# Fitting an antibody to a Hymenobacter DUF6970 protein

A phenylalanine projects from a strand of the target, a DUF6970 domain-containing protein from Hymenobacter, and meets both chains of an antibody Fv. Around it lie glycine-rich stretches and several glutamates. All structures and binding outcomes here come from computation, not measurement.

Target sequence: MKRTLTLIMLGTLGLNACKKDEVTEDIPGCITQEVEAFTVNSTCKTTGLTTGASVKQYRFQNDLVYVFDEGSCQAGFSLVYNQKCEGIGSLGGFAGSTKINGESFSKAEFMRTIWQN

Starting antibody: VH: DVQLQESGPSLVKPSQTLSLTCSVTGDKITSKIWSWIRKFPGNRLEYMGFVFGNGDPIYNPSLKSRISITRDTSKNQYYLDLNSVTTEDTATYYCANFRLTYWGQGTLVTVSA VL: DIVLTQSPATLSVTPGNSVSLSCRASQSIYLNLHWYQQKSHESPRLLIKYASTLESGIPSRFSGSGSGTDFTLSINSVETEDFGMYFCQQSIDPLFTFGGGTKLEIK

The predicted pose of the binder on its target:
Amino acid sequence: MKRTLTLIMLGTLGLNACKKDEVTEDIPGCITQEVEAFTVNSTCKTTGLTTGASVKQYRFQNDLVYVFDEGSCQAGFSLVYNQKCEGIGSLGGFAGSTKINGESFSKAEFMRTIWQN
Amino acid sequence: DVQLQESGPSLVKPSQTLSLTCSVTGDKITSKIWSWIRKFPGNRLEYMGFVFGNGDPIYNPSLKSRISITRDTSKNQYYLDLNSVTTEDTATYYCANFRLTYWGQGTLVTVSA
Amino acid sequence: DIVLTQSPATLSVTPGNSVSLSCRASQSIYLNLHWYQQKSHESPRLLIKYASTLESGIPSRFSGSGSGTDFTLSINSVETEDFGMYFCQQSIDPLFTFGGGTKLEIK
Repeated sequence: MKRTLTLIMLGTLGLNACKKDEVTEDIPGCITQEVEAFTVNSTCKTTGLTTGASVKQYRFQNDLVYVFDEGSCQAGFSLVYNQKCEGIGSLGGFAGSTKINGESFSKAEFMRTIWQN
Repeated sequence: DVQLQESGPSLVKPSQTLSLTCSVTGDKITSKIWSWIRKFPGNRLEYMGFVFGNGDPIYNPSLKSRISITRDTSKNQYYLDLNSVTTEDTATYYCANFRLTYWGQGTLVTVSA
Repeated sequence: DIVLTQSPATLSVTPGNSVSLSCRASQSIYLNLHWYQQKSHESPRLLIKYASTLESGIPSRFSGSGSGTDFTLSINSVETEDFGMYFCQQSIDPLFTFGGGTKLEIK
């Protein structure tokens, strides 16, 4: 399993936040903990035919949220967390859920990928 | 480590409301998703529903208008209310986290006249 | 609704022998299948997650296999502490469902 580098030595150049430090410094610690647990359990890897598991940051309803997606291999649902590390809903699954807090998640603005398998 | 403990009455009369409390230690209930499950006599398990960290619940459709899952973040507790019970609601009730890796010890609730 | 059908309902085995327990889903759930053990007077305990991943602290004599609709829990060289109920559970939707269980008992 490949994952984002560990915390400290992610190629920092001086004081800049390299990949590990950037992710850790800009991301709430409890989200980082959830990402670590998620990667241990993630089996879907990106291939030519599939998009692997991922954690992505979005701006939604004037807040930053995090979508934990198990990837297209699983056809499952994604859990969505806010900056306070509260679960606020789910997307996808057989129910085909598209709304978080009563609003379509299609209105969310993608910000960046936190982790990609 | 996260620990969960169910509490409430062991006997409820038909037509009454079954009310249970799950006390959570080792984590804030707002940071996770929390579930209620029951096991009937005969060992059938039923996932009753869950509550997101923001307090929004999702219920098993088979229980739809009878079930309520709520929480009190100041007490770090979440609750099950099951209305209009019958003897068919006799079961062992468990609280658990969403992924079902942490379970309470379970509490047997008997519905009987 | 995703229905999970476990077979057999009861499985009798002499300790030391190996067994396999079946769980079949009413439609494909990919790898979203988990196995639990429940001994008398205990809460369920997660054994296998995502069809084949062994949960930390679970003995290696337990293993899981399968994908889609057909899943198997295998116990190599059953020990006396293994007797009890075994349940499968799907997680392809947030409202999980369980199989009816298999009782593993001493022959």

Numbering is sequential along each chain. Antibody residues are marked heavy-chain or light-chain, and each design modifies the template, the best design so far.

## Design 1

Heavy-chain S31 grazes target Y81 and C85, and light-chain L31 grazes target Q74. What do heavy-chain S31T and light-chain L31T do in these first CDR loops?

Predicted binding is stronger, and this becomes the template. The heavy-chain threonine rests against C85, while the light-chain one hydrogen-bonds to Q74. Threonine offers both a methyl and a hydroxyl, and either new contact may explain the gain.

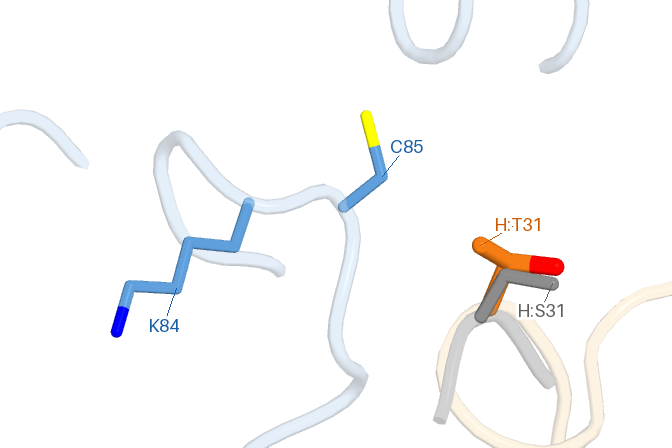
Heavy-chain S31T near target K84 and C85, with the old side chain gray, the new orange and target residues blue. Throughout, dashed lines are the polar contacts of just the one model drawn; only those that persist from model to model count as bonds in the text.

## Design 2

Heavy-chain F52 in CDR-H2 covers target G87, I88 and G89, while light-chain I92 in CDR-L3 meets target F94. How do heavy-chain F52Y and light-chain I92Y fare?

They come out far behind in the prediction. No reliable placement emerges, so contacts cannot show which tyrosine is responsible.

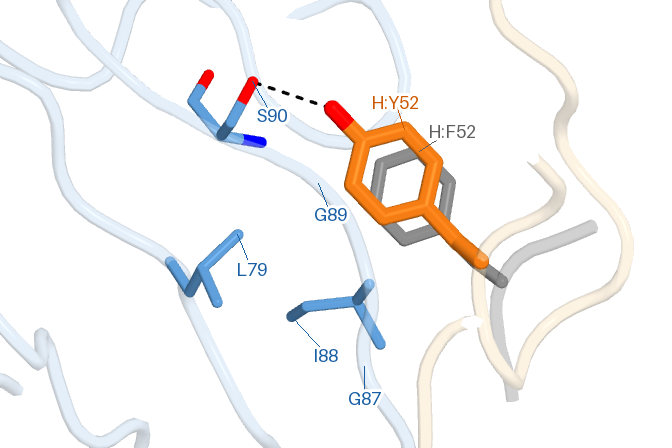
Heavy-chain F52Y beside target L79 and G87 through S90.

## Design 3

Heavy-chain I33 in CDR-H1 touches target L79, and heavy-chain G53 shares a backbone hydrogen bond with target G87. What follows from heavy-chain I33R/G53L?

The pair is predicted to be very damaging, and the complex is uncertain. A charge beside hydrophobic L79, or crowding at the backbone contact, could be the cause.

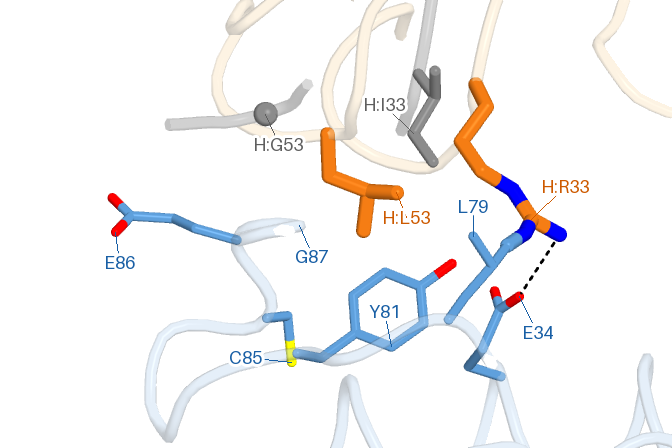
Heavy-chain I33R/G53L with target E34, L79, Y81 and G87.

## Design 4

What about heavy-chain I33L, again at target L79, with light-chain P94I, whose proline in CDR-L3 lies against target F77?

This is expected to be a stronger binder, and both changes are kept. The leucine reaches target Y81 as well as L79, and the isoleucine stays on F77. Better hydrophobic fit may outweigh two losses: heavy-chain F52 leaves target I88, and light-chain D93 loses its hydrogen bond to target A95.

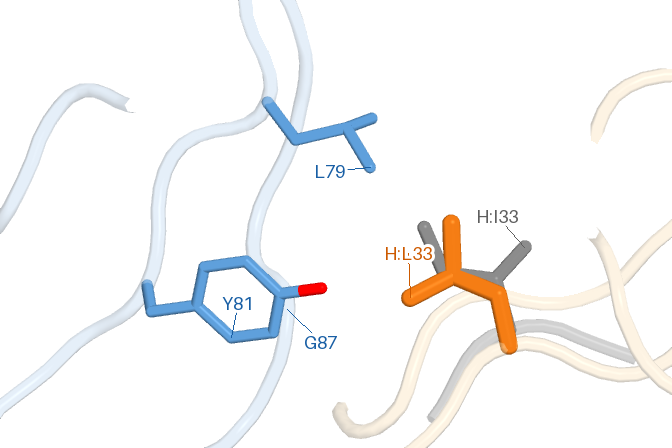
Heavy-chain I33L among target L79, Y81 and G87.

## Design 5

Heavy-chain F52 now covers target G87 and G89, while heavy-chain K28 and T101 make no lasting contact. Does heavy-chain K28S/F52Y/T101V help or hurt?

It is expected to help, giving a new template. The tyrosine keeps its ring over the glycines and adds a hydrogen bond to target S90. That plausibly explains the gain, though the other changes may contribute. It also casts suspicion on light-chain I92Y in design 2, although the template differed.

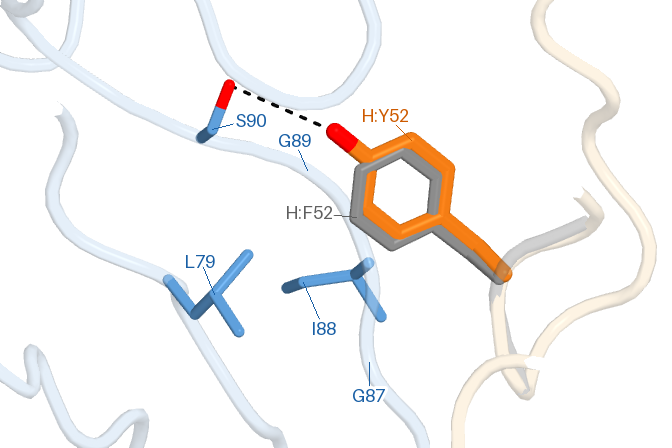
Heavy-chain F52Y alongside target G87, G89 and S90.

## Design 6

Heavy-chain K32 forms a salt bridge with target E34, heavy-chain Y52 bonds to target S90, and light-chain I94 contacts target F77. What happens with heavy-chain K32R/Y52F and light-chain I94P?

Predicted binding is much weaker. The proline still touches F77, but the arginine finds no steady partner and the phenylalanine cannot bond to S90. Those polar losses probably outweigh the backbone bonds that light-chain D93 regains.

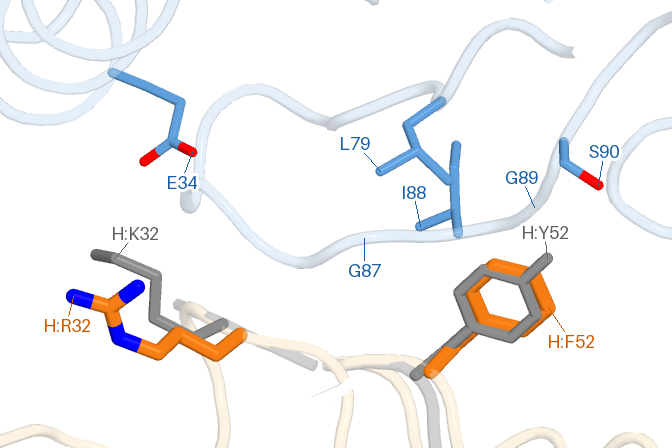
Heavy-chain K32R/Y52F with target E34 and G87 through S90.

## Design 7

Heavy-chain F98 in CDR-H3 sits against target F77 and L79, while light-chain I92 now only brushes target Q74 through F77, G93 and F94. Are heavy-chain F98M and light-chain I92V tolerated?

Together they are expected to hurt badly. Both new residues keep the old neighbors, so the contacts offer little explanation. Flexible methionine may fill the space less well than a ring.

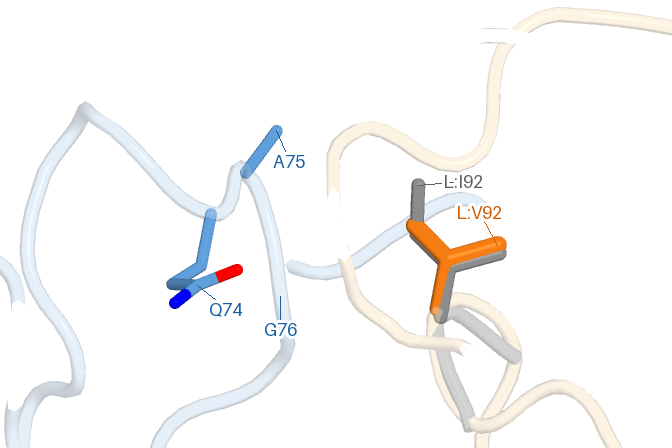
Light-chain I92V near target Q74, A75 and G76.

## Design 8

Light-chain Y30 in CDR-L1 lies over target Q74 and A75, and light-chain I94 meets target F77. Where does light-chain Y30D/I94V land?

It falls far behind in the prediction. The valine retains F77, and the aspartate touches Q74 and bonds to the A75 backbone. However, light-chain N32 switches its bond from Q74 to A75, and light-chain I2 leaves target F94. Removing the ring may unsettle this edge.

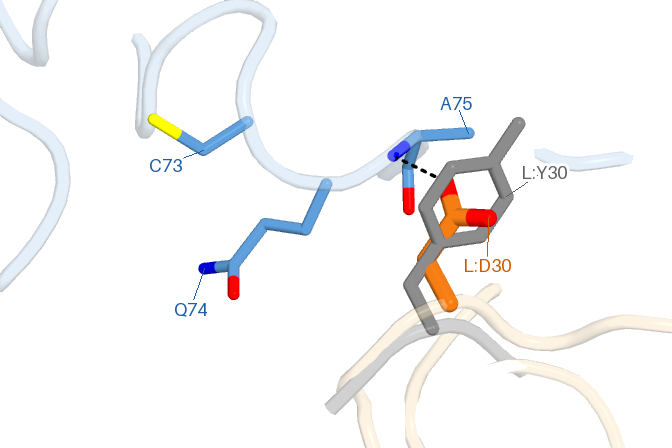
Light-chain Y30D beside target C73, Q74 and A75.

## Design 9

Light-chain N32 hydrogen-bonds to the backbone of target Q74. What if light-chain N32K accompanies heavy-chain F98I, replacing the ring on target F77 and L79?

A much weaker binder is expected. The lysine touches Q74 and gains a salt bridge to target E70, but the isoleucine makes no steady contact. The new charge pair apparently cannot repay the lost packing and backbone bond.

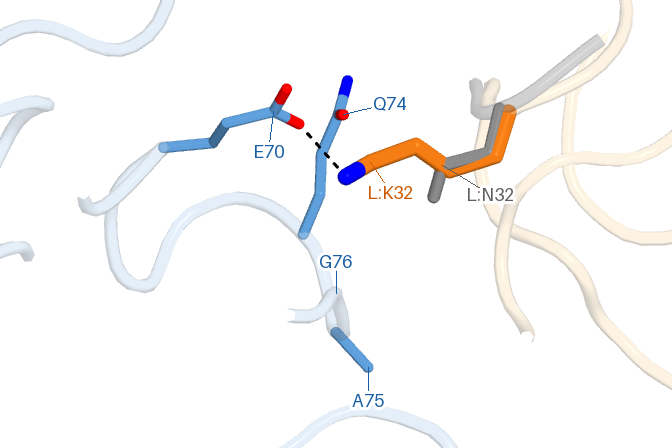
Light-chain N32K with target E70 and Q74 through G76.

## Design 10

Heavy-chain T31 touches target C85, heavy-chain Y52 covers the target's glycines, and light-chain Y30 covers target Q74 and A75. How do heavy-chain T31I/Y52I and light-chain Y30A perform?

They are predicted to be severely damaging, with no dependable bound arrangement. Removing two broad rings is a plausible cause.

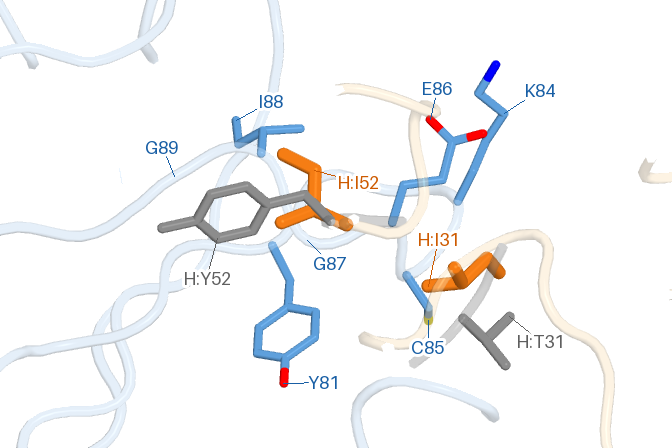
Heavy-chain T31I/Y52I, laid onto the template's pose, near target C85, G87 and G89.

## Design 11

Heavy-chain G53 bonds to target G87, light-chain Y30 rests on target Q74 and A75, and light-chain S91 skims target F77. Is there room for heavy-chain G53S and light-chain Y30W/S91N?

Predicted binding is far weaker. The light-chain replacements keep their neighbors, and the serine adds contacts with target E86 and G87. Yet heavy-chain N54 loses target G87 and I88, and light-chain T31 loses its Q74 bond. Added bulk may displace existing contacts.

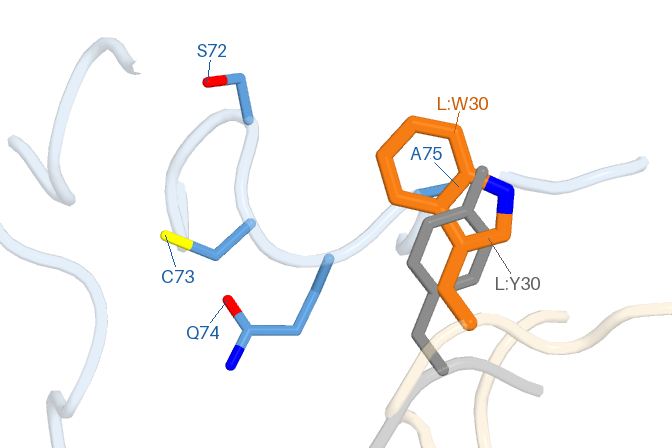
Light-chain Y30W beside target S72 through A75.

## Design 12

Can heavy-chain Y52R and light-chain Y30L stand in for the rings on target G87 and G89, and on Q74 and A75?

The prediction puts them far behind, without a trustworthy complex. Neither side chain is aromatic, which may matter against these stretches of exposed backbone.

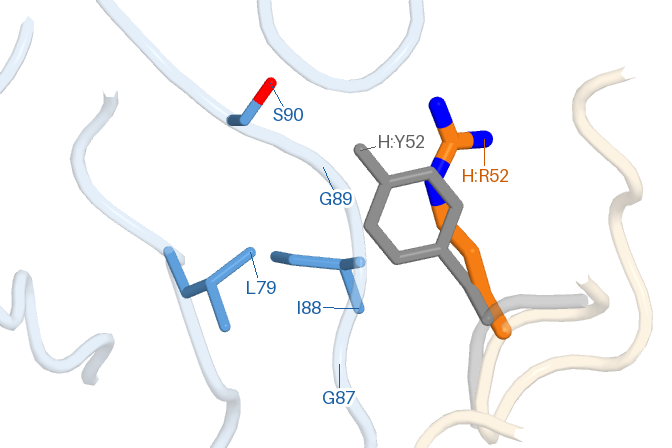
Heavy-chain Y52R, laid onto the template's pose, by target L79 and G87 through S90.

## Design 13

Heavy-chain R99 in CDR-H3 forms a salt bridge with target E70 and leans on F77, while light-chain D93 touches target F94. What do heavy-chain R99K and light-chain D93S bring?

This is expected to be a weaker binder. The lysine only grazes E70, and the serine only grazes F77. Arginine's reach and flat tip may matter beyond its charge, though losing F94 could also count.

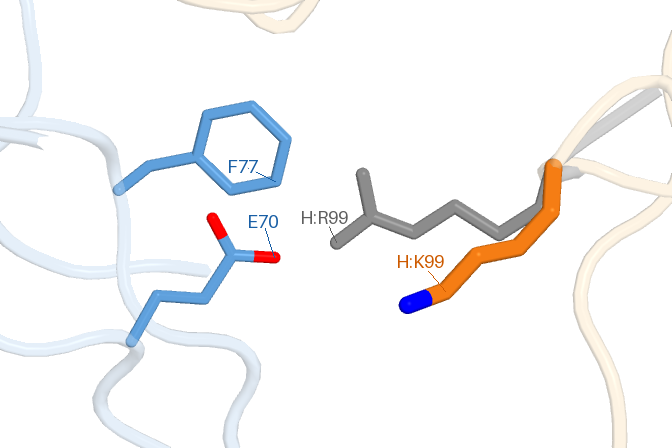
Heavy-chain R99K with target E70 and F77.

## Design 14

Heavy-chain T30 skims target C85 through G87, heavy-chain Y52 bonds to target S90, and light-chain Y50 in CDR-L2 bonds to target E70. What comes of heavy-chain T30S/Y52R with light-chain Y50F?

The combination is expected to hurt greatly, and its placement is unresolved. Both tyrosine hydroxyls disappear, so lost hydrogen bonds are a reasonable guess.

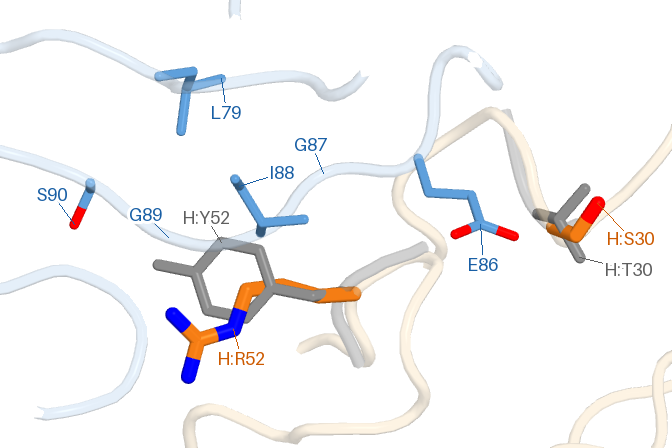
Heavy-chain T30S/Y52R near target L79 and E86 through S90.

## Design 15

Heavy-chain T31 rests on target C85, and light-chain N32 bonds to the target's Q74 backbone. Do changes as small as heavy-chain T31S and light-chain N32D matter?

Predicted binding is much weaker. The serine hardly reaches C85, the aspartate bonds instead to the backbone of target A75 and G76, and light-chain T31 loses its Q74 bond. Aspartate lacks asparagine's side-chain donor and brings negative charge near target E70, either of which may hurt.

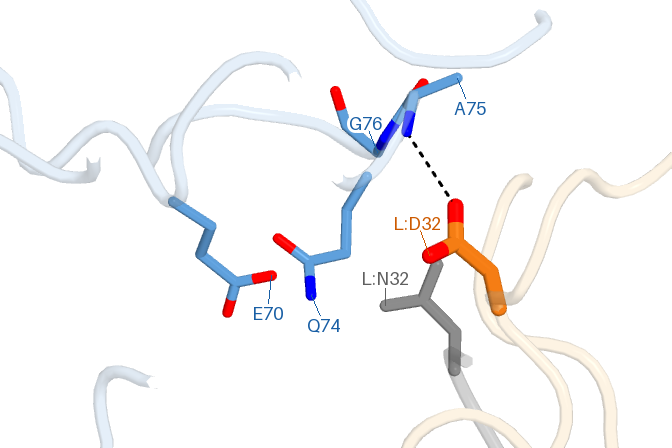
Light-chain N32D among target E70, Q74, A75 and G76.

## Design 16

With heavy-chain F98 on target F77 and L79, and light-chain Y30 on target Q74 and A75, how do heavy-chain F98W and light-chain Y30R compare?

They come out far behind in the prediction. The tryptophan keeps both partners, but the arginine trades its predecessor's packing for a bond to the target's S72 backbone. Light-chain I2, T31 and Y50 also lose contacts, suggesting a wider disturbance.

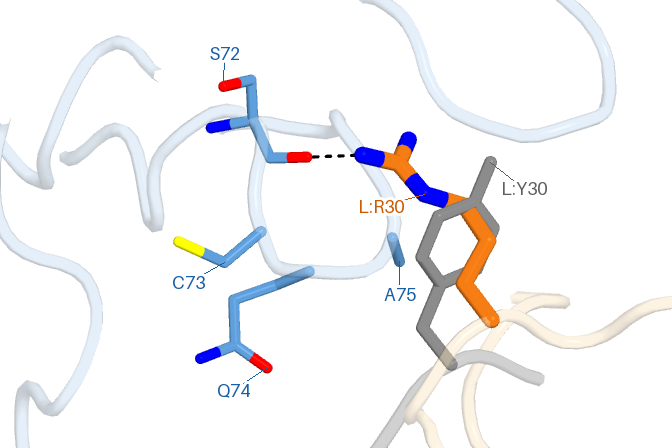
Light-chain Y30R alongside target S72 through A75.

## Design 17

What results from heavy-chain Y52I/F98Y, which changes the residue on target G87, G89 and S90 and the one on F77 and L79?

A far weaker binder is expected, with no settled binding geometry. Losing the ring over the glycines, or placing a hydroxyl in a hydrophobic patch, could be responsible.

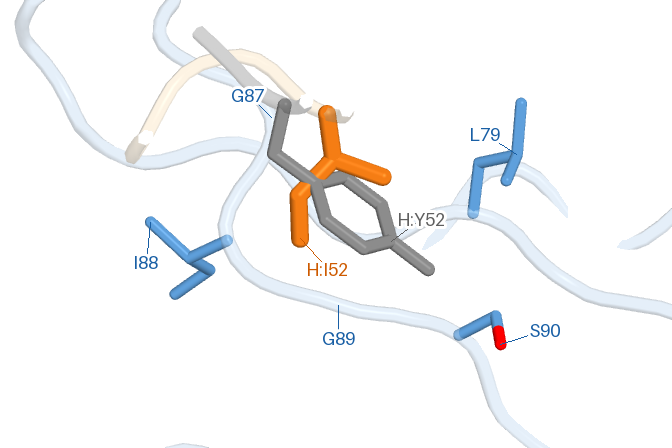
Heavy-chain Y52I near target L79 and G87 through S90.

## Design 18

Heavy-chain T30 brushes target C85 through G87, heavy-chain G53 bonds to G87, and heavy-chain F98 contacts target F77 and L79. How does heavy-chain T30F/G53I/F98Y fare?

It is predicted to be highly damaging, and no credible complex emerges. Every change adds bulk, so crowding is possible, but none can be singled out.

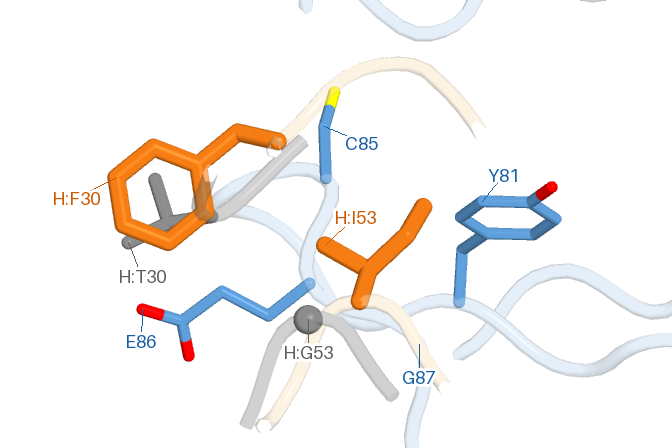
Heavy-chain T30F/G53I with target Y81 and C85 through G87.

## What the predictions favor

Design 5 is the best overall, with much stronger predicted binding than the start. It carries heavy-chain K28S/S31T/I33L/F52Y/T101V and light-chain L31T/P94I.

Final antibody: VH: DVQLQESGPSLVKPSQTLSLTCSVTGDSITTKLWSWIRKFPGNRLEYMGFVYGNGDPIYNPSLKSRISITRDTSKNQYYLDLNSVTTEDTATYYCANFRLVYWGQGTLVTVSA VL: DIVLTQSPATLSVTPGNSVSLSCRASQSIYTNLHWYQQKSHESPRLLIKYASTLESGIPSRFSGSGSGTDFTLSINSVETEDFGMYFCQQSIDILFTFGGGTKLEIK

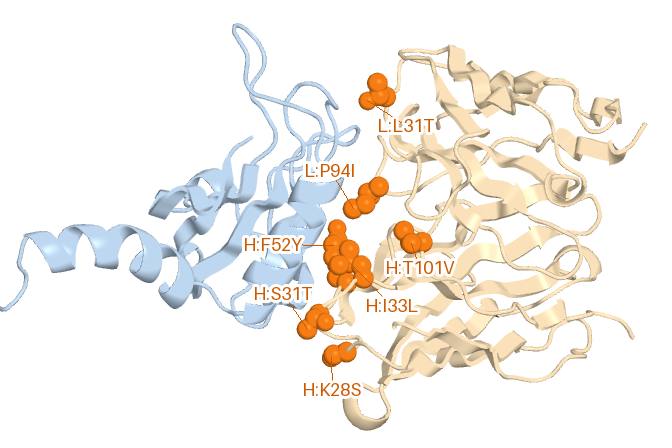
The final complex, with the target pale blue, the antibody pale orange and changed side chains as orange spheres.

The predictions favor hydrophobic cover for target F77 and L79, supplied by heavy-chain L33 and F98 and light-chain I94 and F96. They also favor tyrosines over exposed backbone: heavy-chain Y52 on target G87 and G89, with its hydroxyl reaching S90, and light-chain Y30 on target Q74 and A75.

Around these, the favored design pairs heavy-chain K32 with target E34, and heavy-chain R99 and light-chain Y50 with target E70. Small neutral residues complete the fit: heavy-chain T31 on target C85, light-chain T31 and N32 on target Q74, and heavy-chain G53 and N54 along the target's G87 backbone.

Since the changes came in groups, individual blame remains uncertain. Still, the predictions argue against enlarging heavy-chain G53, replacing heavy-chain F98 or light-chain Y30, removing the ring at heavy-chain 52, charging light-chain 32, or treating lysine and arginine as interchangeable in the salt bridges.